Student: A lone tyrosine stands out among the arginines at this site on HicA, the toxin of a toxin-antitoxin system from Clostridia. The binder is an antibody Fv.

Target: MSNLPHITGPELIRALQRLGFYVARRKGSHNFLPHVEDPTRVAVVATHNGETIPPGTLTAILRTAKITVEELRKYI

Starting design: VH: QITLKESGPTLVKPTQTLTLTCTVSGFSLTDYNVHWIRQPPGKALEWLGVIWFAGYARYNAAFMSRLTITKDNSKNQVVLTMNNMDPVDTATYYCARSEIDQLWFDYWGQGTLVTVSS VL: DIQMTQSPSSLSASVGDRVTITCKASQDIDDGLAWYQQKPGKAPKLLIYDASTRFTGVPDRFSGSGYGTDFTFTISSLQPEDIATYFCQQTYPTDATFGQGTKLEIK

How do they meet?

Tutor: All the structures and binding outcomes here are computed, and none is measured. H: and L: mark the antibody's heavy and light chains, each numbered sequentially; unprefixed residues are the target's.

That tyrosine, Tyr22, lies in a loop against H:Trp52, H:Arg58 and L:Thr94. In CDR-H2, H:Phe53 rests on helix residues Gln17 and Arg18, and H:Tyr56 covers Leu19 and Gly20. From CDR-H3, H:Ile100 meets Arg14 and makes a backbone hydrogen bond to Gln17.

Student: What does H:Ala54→Gln/L:Thr94→Phe do?

Tutor: It is predicted to weaken binding. The alanine sits against Arg18 and the threonine against Tyr22. Larger side chains may crowd those spots, but the mutant cannot be placed reliably on the target, so its contacts are unknown.

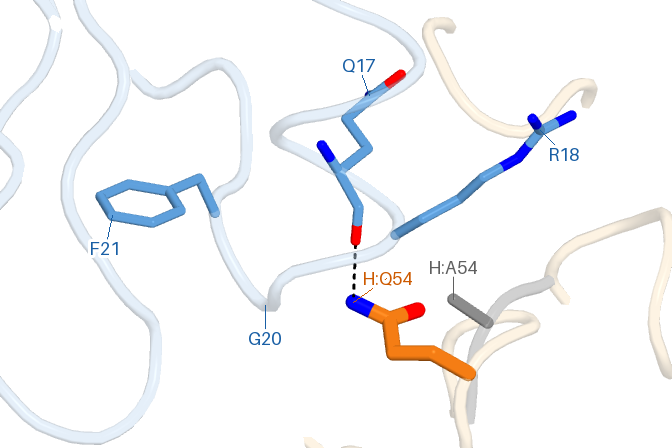
H:Ala54→Gln near Gln17, Arg18, Gly20 and Phe21, with the old side chain gray, the new one orange and target residues blue. Only one of the repeated predictions is pictured each time, with dashes for its possible hydrogen bonds; the text follows the consensus of the predictions, so the two can differ.

Student: And H:Tyr56→Ser/H:Arg58→Val, both in CDR-H2?

Tutor: Predicted affinity falls. The tyrosine covers Leu19 and Gly20, while the arginine both touches Tyr22 and hydrogen-bonds to it. Shorter replacements plausibly cannot reach that loop, though there is no dependable pose to confirm it.

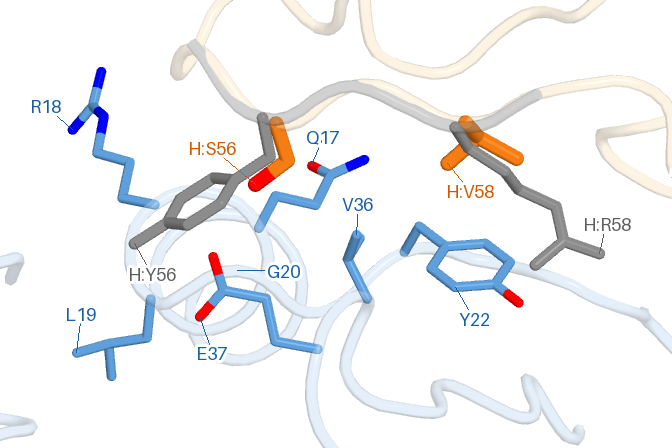
H:Tyr56→Ser/H:Arg58→Val laid onto the earlier pose, near Leu19, Gly20, Tyr22 and Val36.

Student: What about H:Tyr56→Asn/L:Asp30→Thr/L:Tyr92→Phe/L:Pro93→Ala?

Tutor: Predicted binding is reduced, so the starting design remains the running best. The ring over Leu19 and Gly20 is removed again, whereas the original light-chain residues only graze the stretch from Ala24 to Gly28. That makes H:Tyr56 a suspect, but the mutant's placement is uncertain and no mutation is isolated.

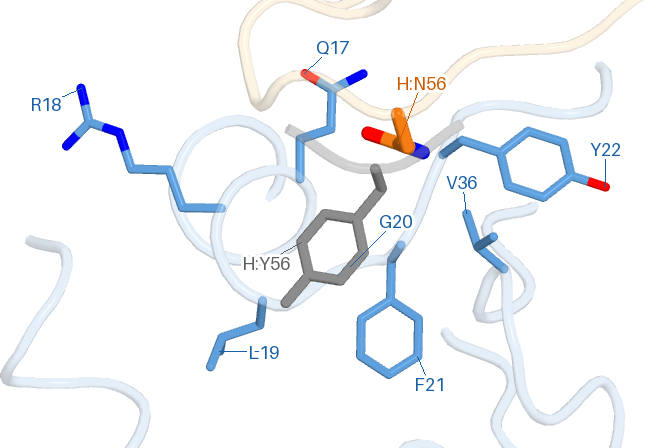
H:Tyr56→Asn near Leu19, Gly20, Tyr22 and Val36.

Student: How does H:Phe53→Trp/L:Pro93→Lys fare?

Tutor: Predicted binding is essentially unchanged, and neither mutation is kept. Tryptophan retains the contacts with Gln17 and Arg18, reaches Arg14 and hydrogen-bonds to Gln17. Lysine, like proline, only brushes the strand around Ala24. Elsewhere, H:Tyr56 trades Leu19 for Val36, H:Leu103 meets Arg25, and L:Tyr92 pairs its backbone with that of Arg26. Extra contacts need not raise predicted affinity.

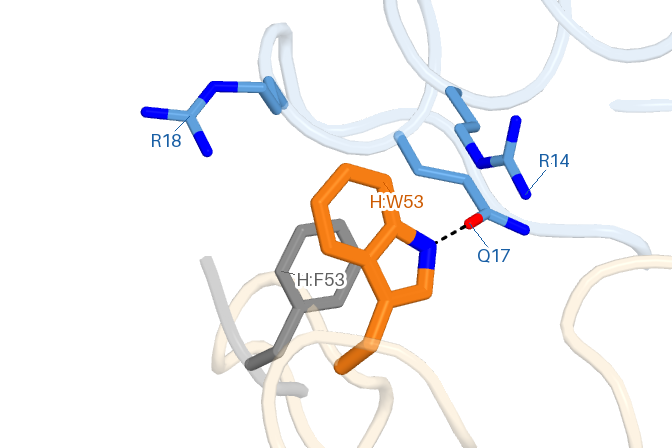
H:Phe53→Trp beside Arg14, Gln17 and Arg18.

Student: And H:Trp104→Tyr/L:Pro93→Thr, in CDR-H3 and CDR-L3?

Tutor: Predicted affinity rises, and this becomes the running best. Neither ring at H:104 steadily contacts the target, and the threonine only skims Ala24 and Arg25. Its neighbours do more: L:Tyr92 and L:Thr94 gain backbone-to-backbone hydrogen bonds with Arg26 and Ala24 respectively, and L:Thr94 also bonds to the backbone of Val23. Meanwhile H:Tyr56 loses Leu19.

Proline restricts backbone shape, so replacing it may let CDR-L3 line up with the target strand. However, the lysine mutant also gains the Arg26 bond without improving, and the heavy-chain mutation may contribute here.

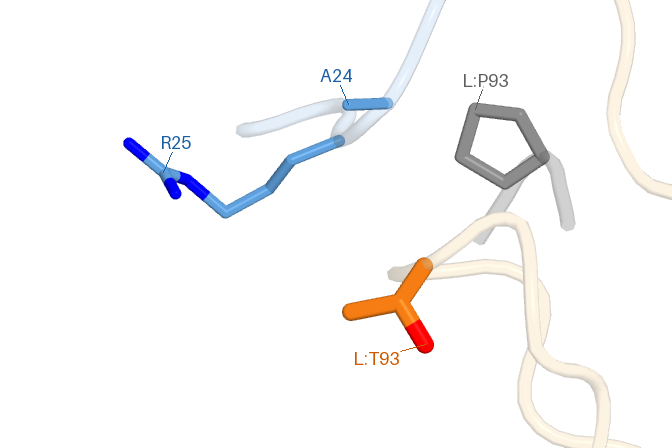
L:Pro93→Thr near Ala24 and Arg25, with the old binder laid onto the new pose.

Student: Building on that, what does L:Tyr92→Leu do?

Tutor: Predicted affinity holds about level, and tyrosine stays. Leucine gives up packing against Arg26 but keeps the backbone bond to it, along with the contacts to Arg25 and Lys27. The aromatic ring appears dispensable.

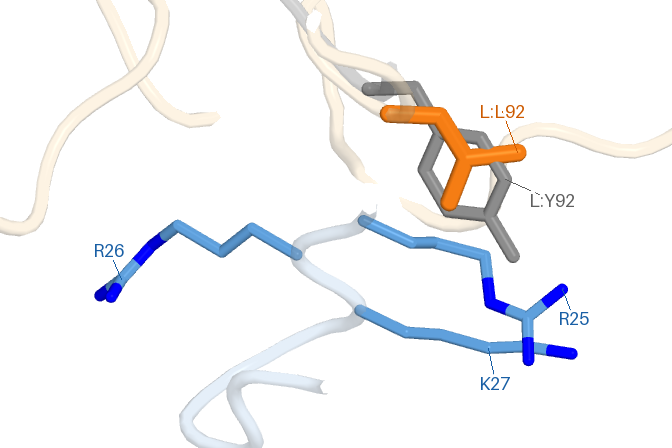
L:Tyr92→Leu beside Arg25, Arg26 and Lys27.

Student: What about H:Phe53→Ser/H:Arg58→Leu/H:Asp101→Asn/H:Leu103→Asp?

Tutor: This is predicted to weaken binding greatly. In the running best, H:Phe53 lies on the helix, H:Arg58 bonds to Tyr22, H:Asp101 touches Ile13 and makes a backbone hydrogen bond to Arg26, and H:Leu103 leans on Arg26. The mutant has no trustworthy pose. Disturbing helix, loop and strand contacts together probably costs too much.

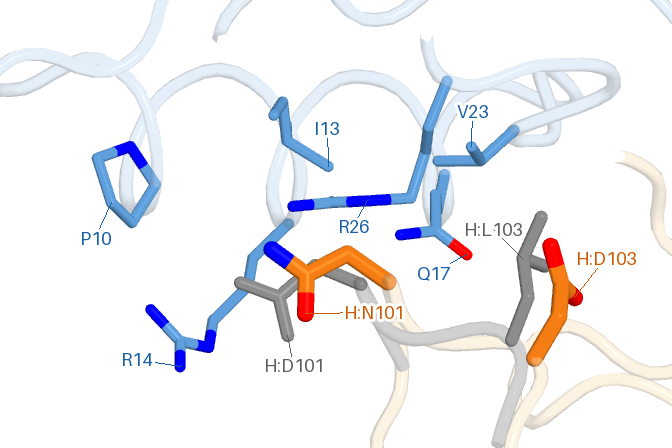
H:Asp101→Asn/H:Leu103→Asp laid onto the earlier pose, near Ile13, Arg14, Val23 and Arg26.

Student: And H:Tyr56→Met/L:Asp30→Ile?

Tutor: Predicted binding is reduced. Methionine keeps the tyrosine's contact with Val36 but loses Gly20. In CDR-L1, isoleucine still touches Lys27 but, being uncharged, cannot replace the aspartate's salt bridge to it. Either loss could account for the result.

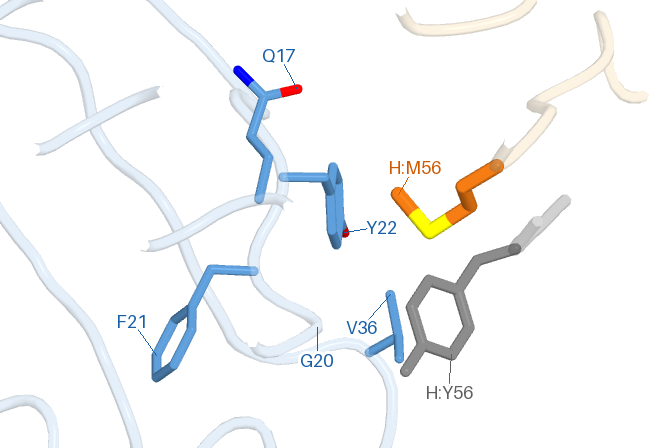
H:Tyr56→Met near Gly20, Tyr22 and Val36.

Student: What happens with H:Phe53→Gln/H:Tyr56→Ser/H:Asp101→Trp/H:Leu103→Trp?

Tutor: Predicted affinity falls sharply. CDR-H2 loses the rings that meet Gln17, Arg18, Gly20 and Val36, while CDR-H3 takes on bulky tryptophans where it meets Ile13 and Arg26. Lost packing and crowding are both plausible, but the modelled complex is too uncertain to distinguish them.

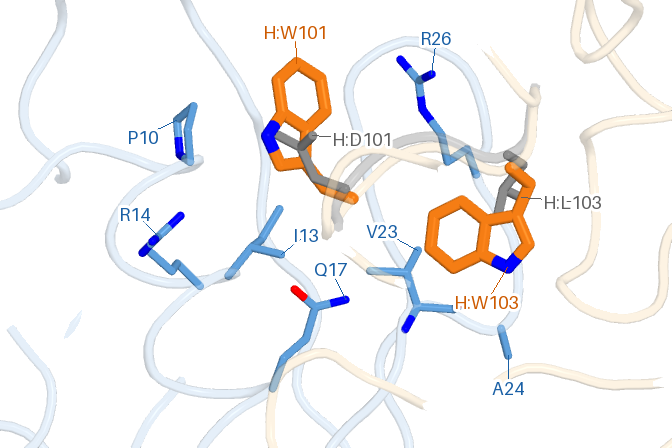
H:Asp101→Trp/H:Leu103→Trp near Ile13, Val23, Ala24 and Arg26.

Student: How about H:Phe53→Asn/H:Tyr104→Glu?

Tutor: The pair is predicted to weaken binding. Where phenylalanine rests on Gln17 and Arg18, the small, polar asparagine hardly reaches the helix. H:104 has no steady target contact before or after, though a charge there might unsettle CDR-H3.

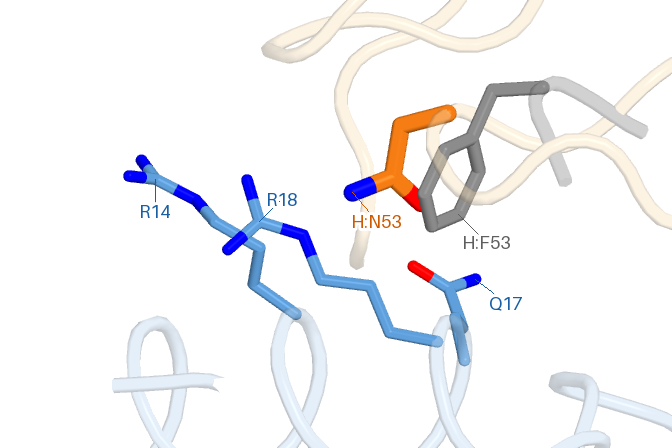
H:Phe53→Asn beside Arg14, Gln17 and Arg18.

Student: And H:Arg58→Thr/L:Thr93→Gly?

Tutor: Predicted affinity falls. The arginine's hydrogen bond to Tyr22 gives way to a glancing touch. Glycine skims Ala24 and Arg25 just as L:Thr93 does, so the lost bond is the visible difference, although a floppier CDR-L3 could also matter.

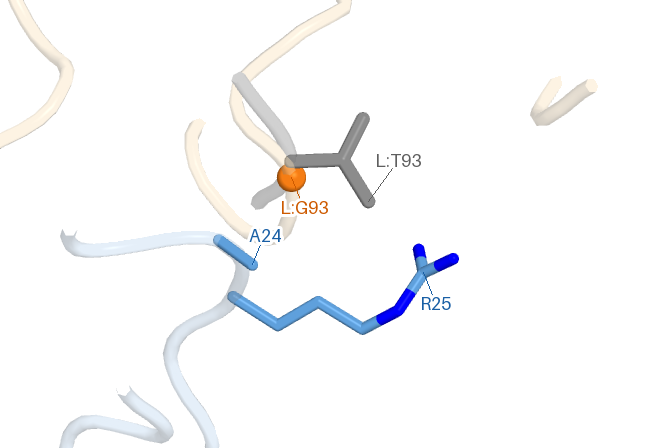
L:Thr93→Gly near Ala24 and Arg25.

Student: What does H:Phe53→Ile do?

Tutor: Predicted binding is greatly improved, giving a new running best. Isoleucine itself touches less, keeping Gln17 and dropping Arg18. Around it, however, H:Asn33 gains a hydrogen bond to Gln17, H:Ile100 packs against that same glutamine, and H:Trp52 meets Val36. A reasonable inference is that a compact, branched hydrophobe lets neighbouring loops settle closer than phenylalanine or tryptophan allows, while supplying nonpolar surface that the polar replacements lack.

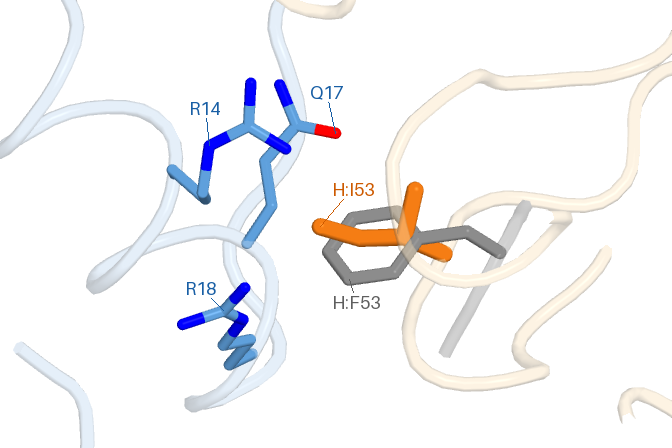
H:Phe53→Ile beside Arg14, Gln17 and Arg18.

Student: From there, what about L:Tyr92→Ala?

Tutor: Predicted binding is about the same, and the mutation is not carried forward. Packing against Arg25 and Lys27 disappears, as does that of L:Thr94 against Ala24, yet the backbone bond with Arg26 survives. Together with the leucine mutant, this suggests that the main chain matters more here than the side chain.

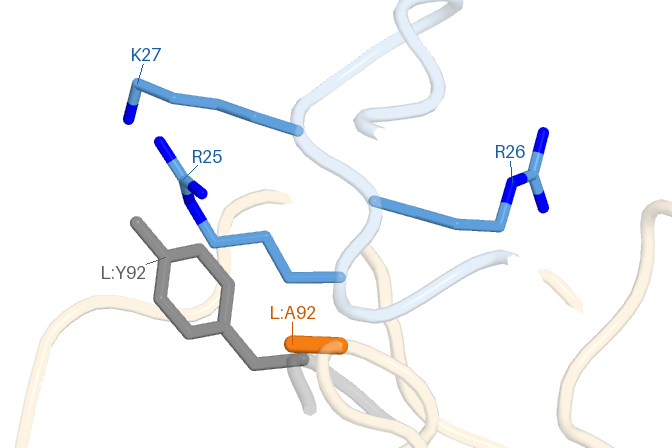
L:Tyr92→Ala beside Arg25, Arg26 and Lys27.

Student: And H:Gln102→Tyr, in CDR-H3?

Tutor: Predicted affinity hardly moves, so glutamine stays. Tyrosine lies against Arg26, which glutamine only grazes. Aromatic rings often pair well with arginine, but this contact brings no evident benefit.

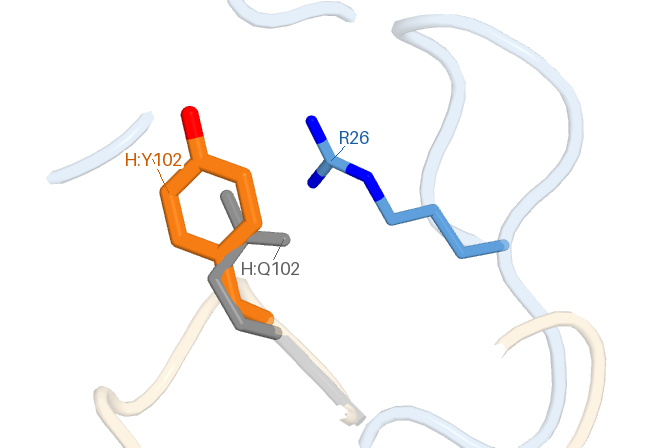
H:Gln102→Tyr beside Arg26.

Student: What about H:Trp52→Gly/H:Ala57→Thr/H:Ser98→Thr/L:Thr94→Ser?

Tutor: This mutant is predicted to strengthen binding and becomes the running best. Glycine gives up the tryptophan's contacts with Tyr22 and Val36, and H:Arg58 now packs against both, perhaps using the vacated space. H:Thr57 just reaches Val36, H:98 still has no steady contact, and L:Ser94 preserves the packing and backbone bond with Ala24. L:Asp30 loses its packing against Lys27 but retains the salt bridge. The contacts explain the gain only partly, and no single mutation can take the credit.

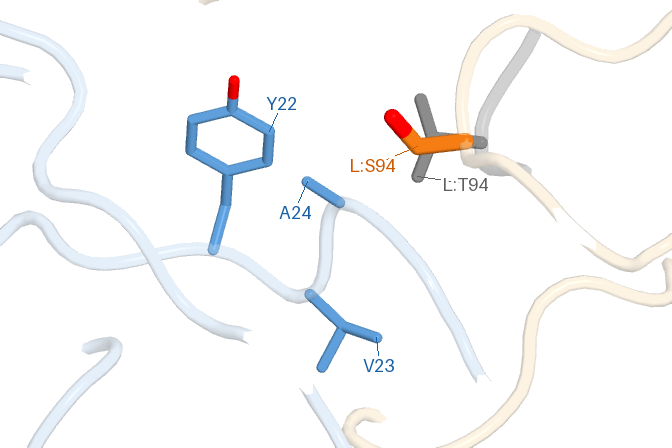
L:Thr94→Ser near Tyr22, Val23 and Ala24.

Student: Which design is best overall?

Tutor: That one, with predicted binding far better than at the start. It carries H:Trp52→Gly/H:Phe53→Ile/H:Ala57→Thr/H:Ser98→Thr/H:Trp104→Tyr/L:Pro93→Thr/L:Thr94→Ser.

Final design: VH: QITLKESGPTLVKPTQTLTLTCTVSGFSLTDYNVHWIRQPPGKALEWLGVIGIAGYTRYNAAFMSRLTITKDNSKNQVVLTMNNMDPVDTATYYCARTEIDQLYFDYWGQGTLVTVSS VL: DIQMTQSPSSLSASVGDRVTITCKASQDIDDGLAWYQQKPGKAPKLLIYDASTRFTGVPDRFSGSGYGTDFTFTISSLQPEDIATYFCQQTYTSDATFGQGTKLEIK

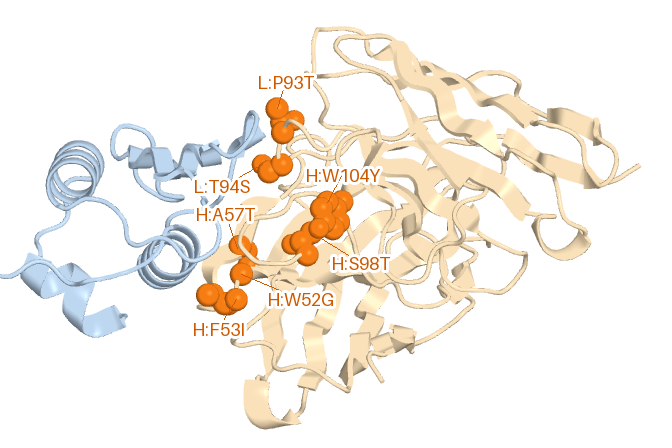
The final complex, with the target pale blue, the binder pale orange and side chains that differ from the start as orange spheres.

Student: So what does this target want from a binder?

Tutor: On the helix, the predictions favor a close fit around Gln17: isoleucine at H:53, the clearest individual gain, supported by hydrophobic H:Ile100 and hydrogen-bonding H:Asn33. Along the strand, they favor backbone pairing from L:92 and L:94 to Arg26 and Ala24, with threonine between them and considerable side-chain freedom at L:92.

In the best model, acidic H:Asp31 and L:Asp30 form salt bridges with Arg14 and Lys27, H:Asp101 spans Ile13 and Arg26, and nonpolar H:Leu103 covers Val23 and Arg26. The region around Tyr22 takes the ring of H:Tyr56 and the long side chain of H:Arg58, with no need for a ring at H:52.

The predictions argue against small or flexible polar residues at H:53, shortening H:56 or H:58, removing the charge at L:30, and replacing H:Asp101 and H:Leu103 together. Those warnings all come from combined mutations, so each is less certain than the preference for isoleucine at H:53.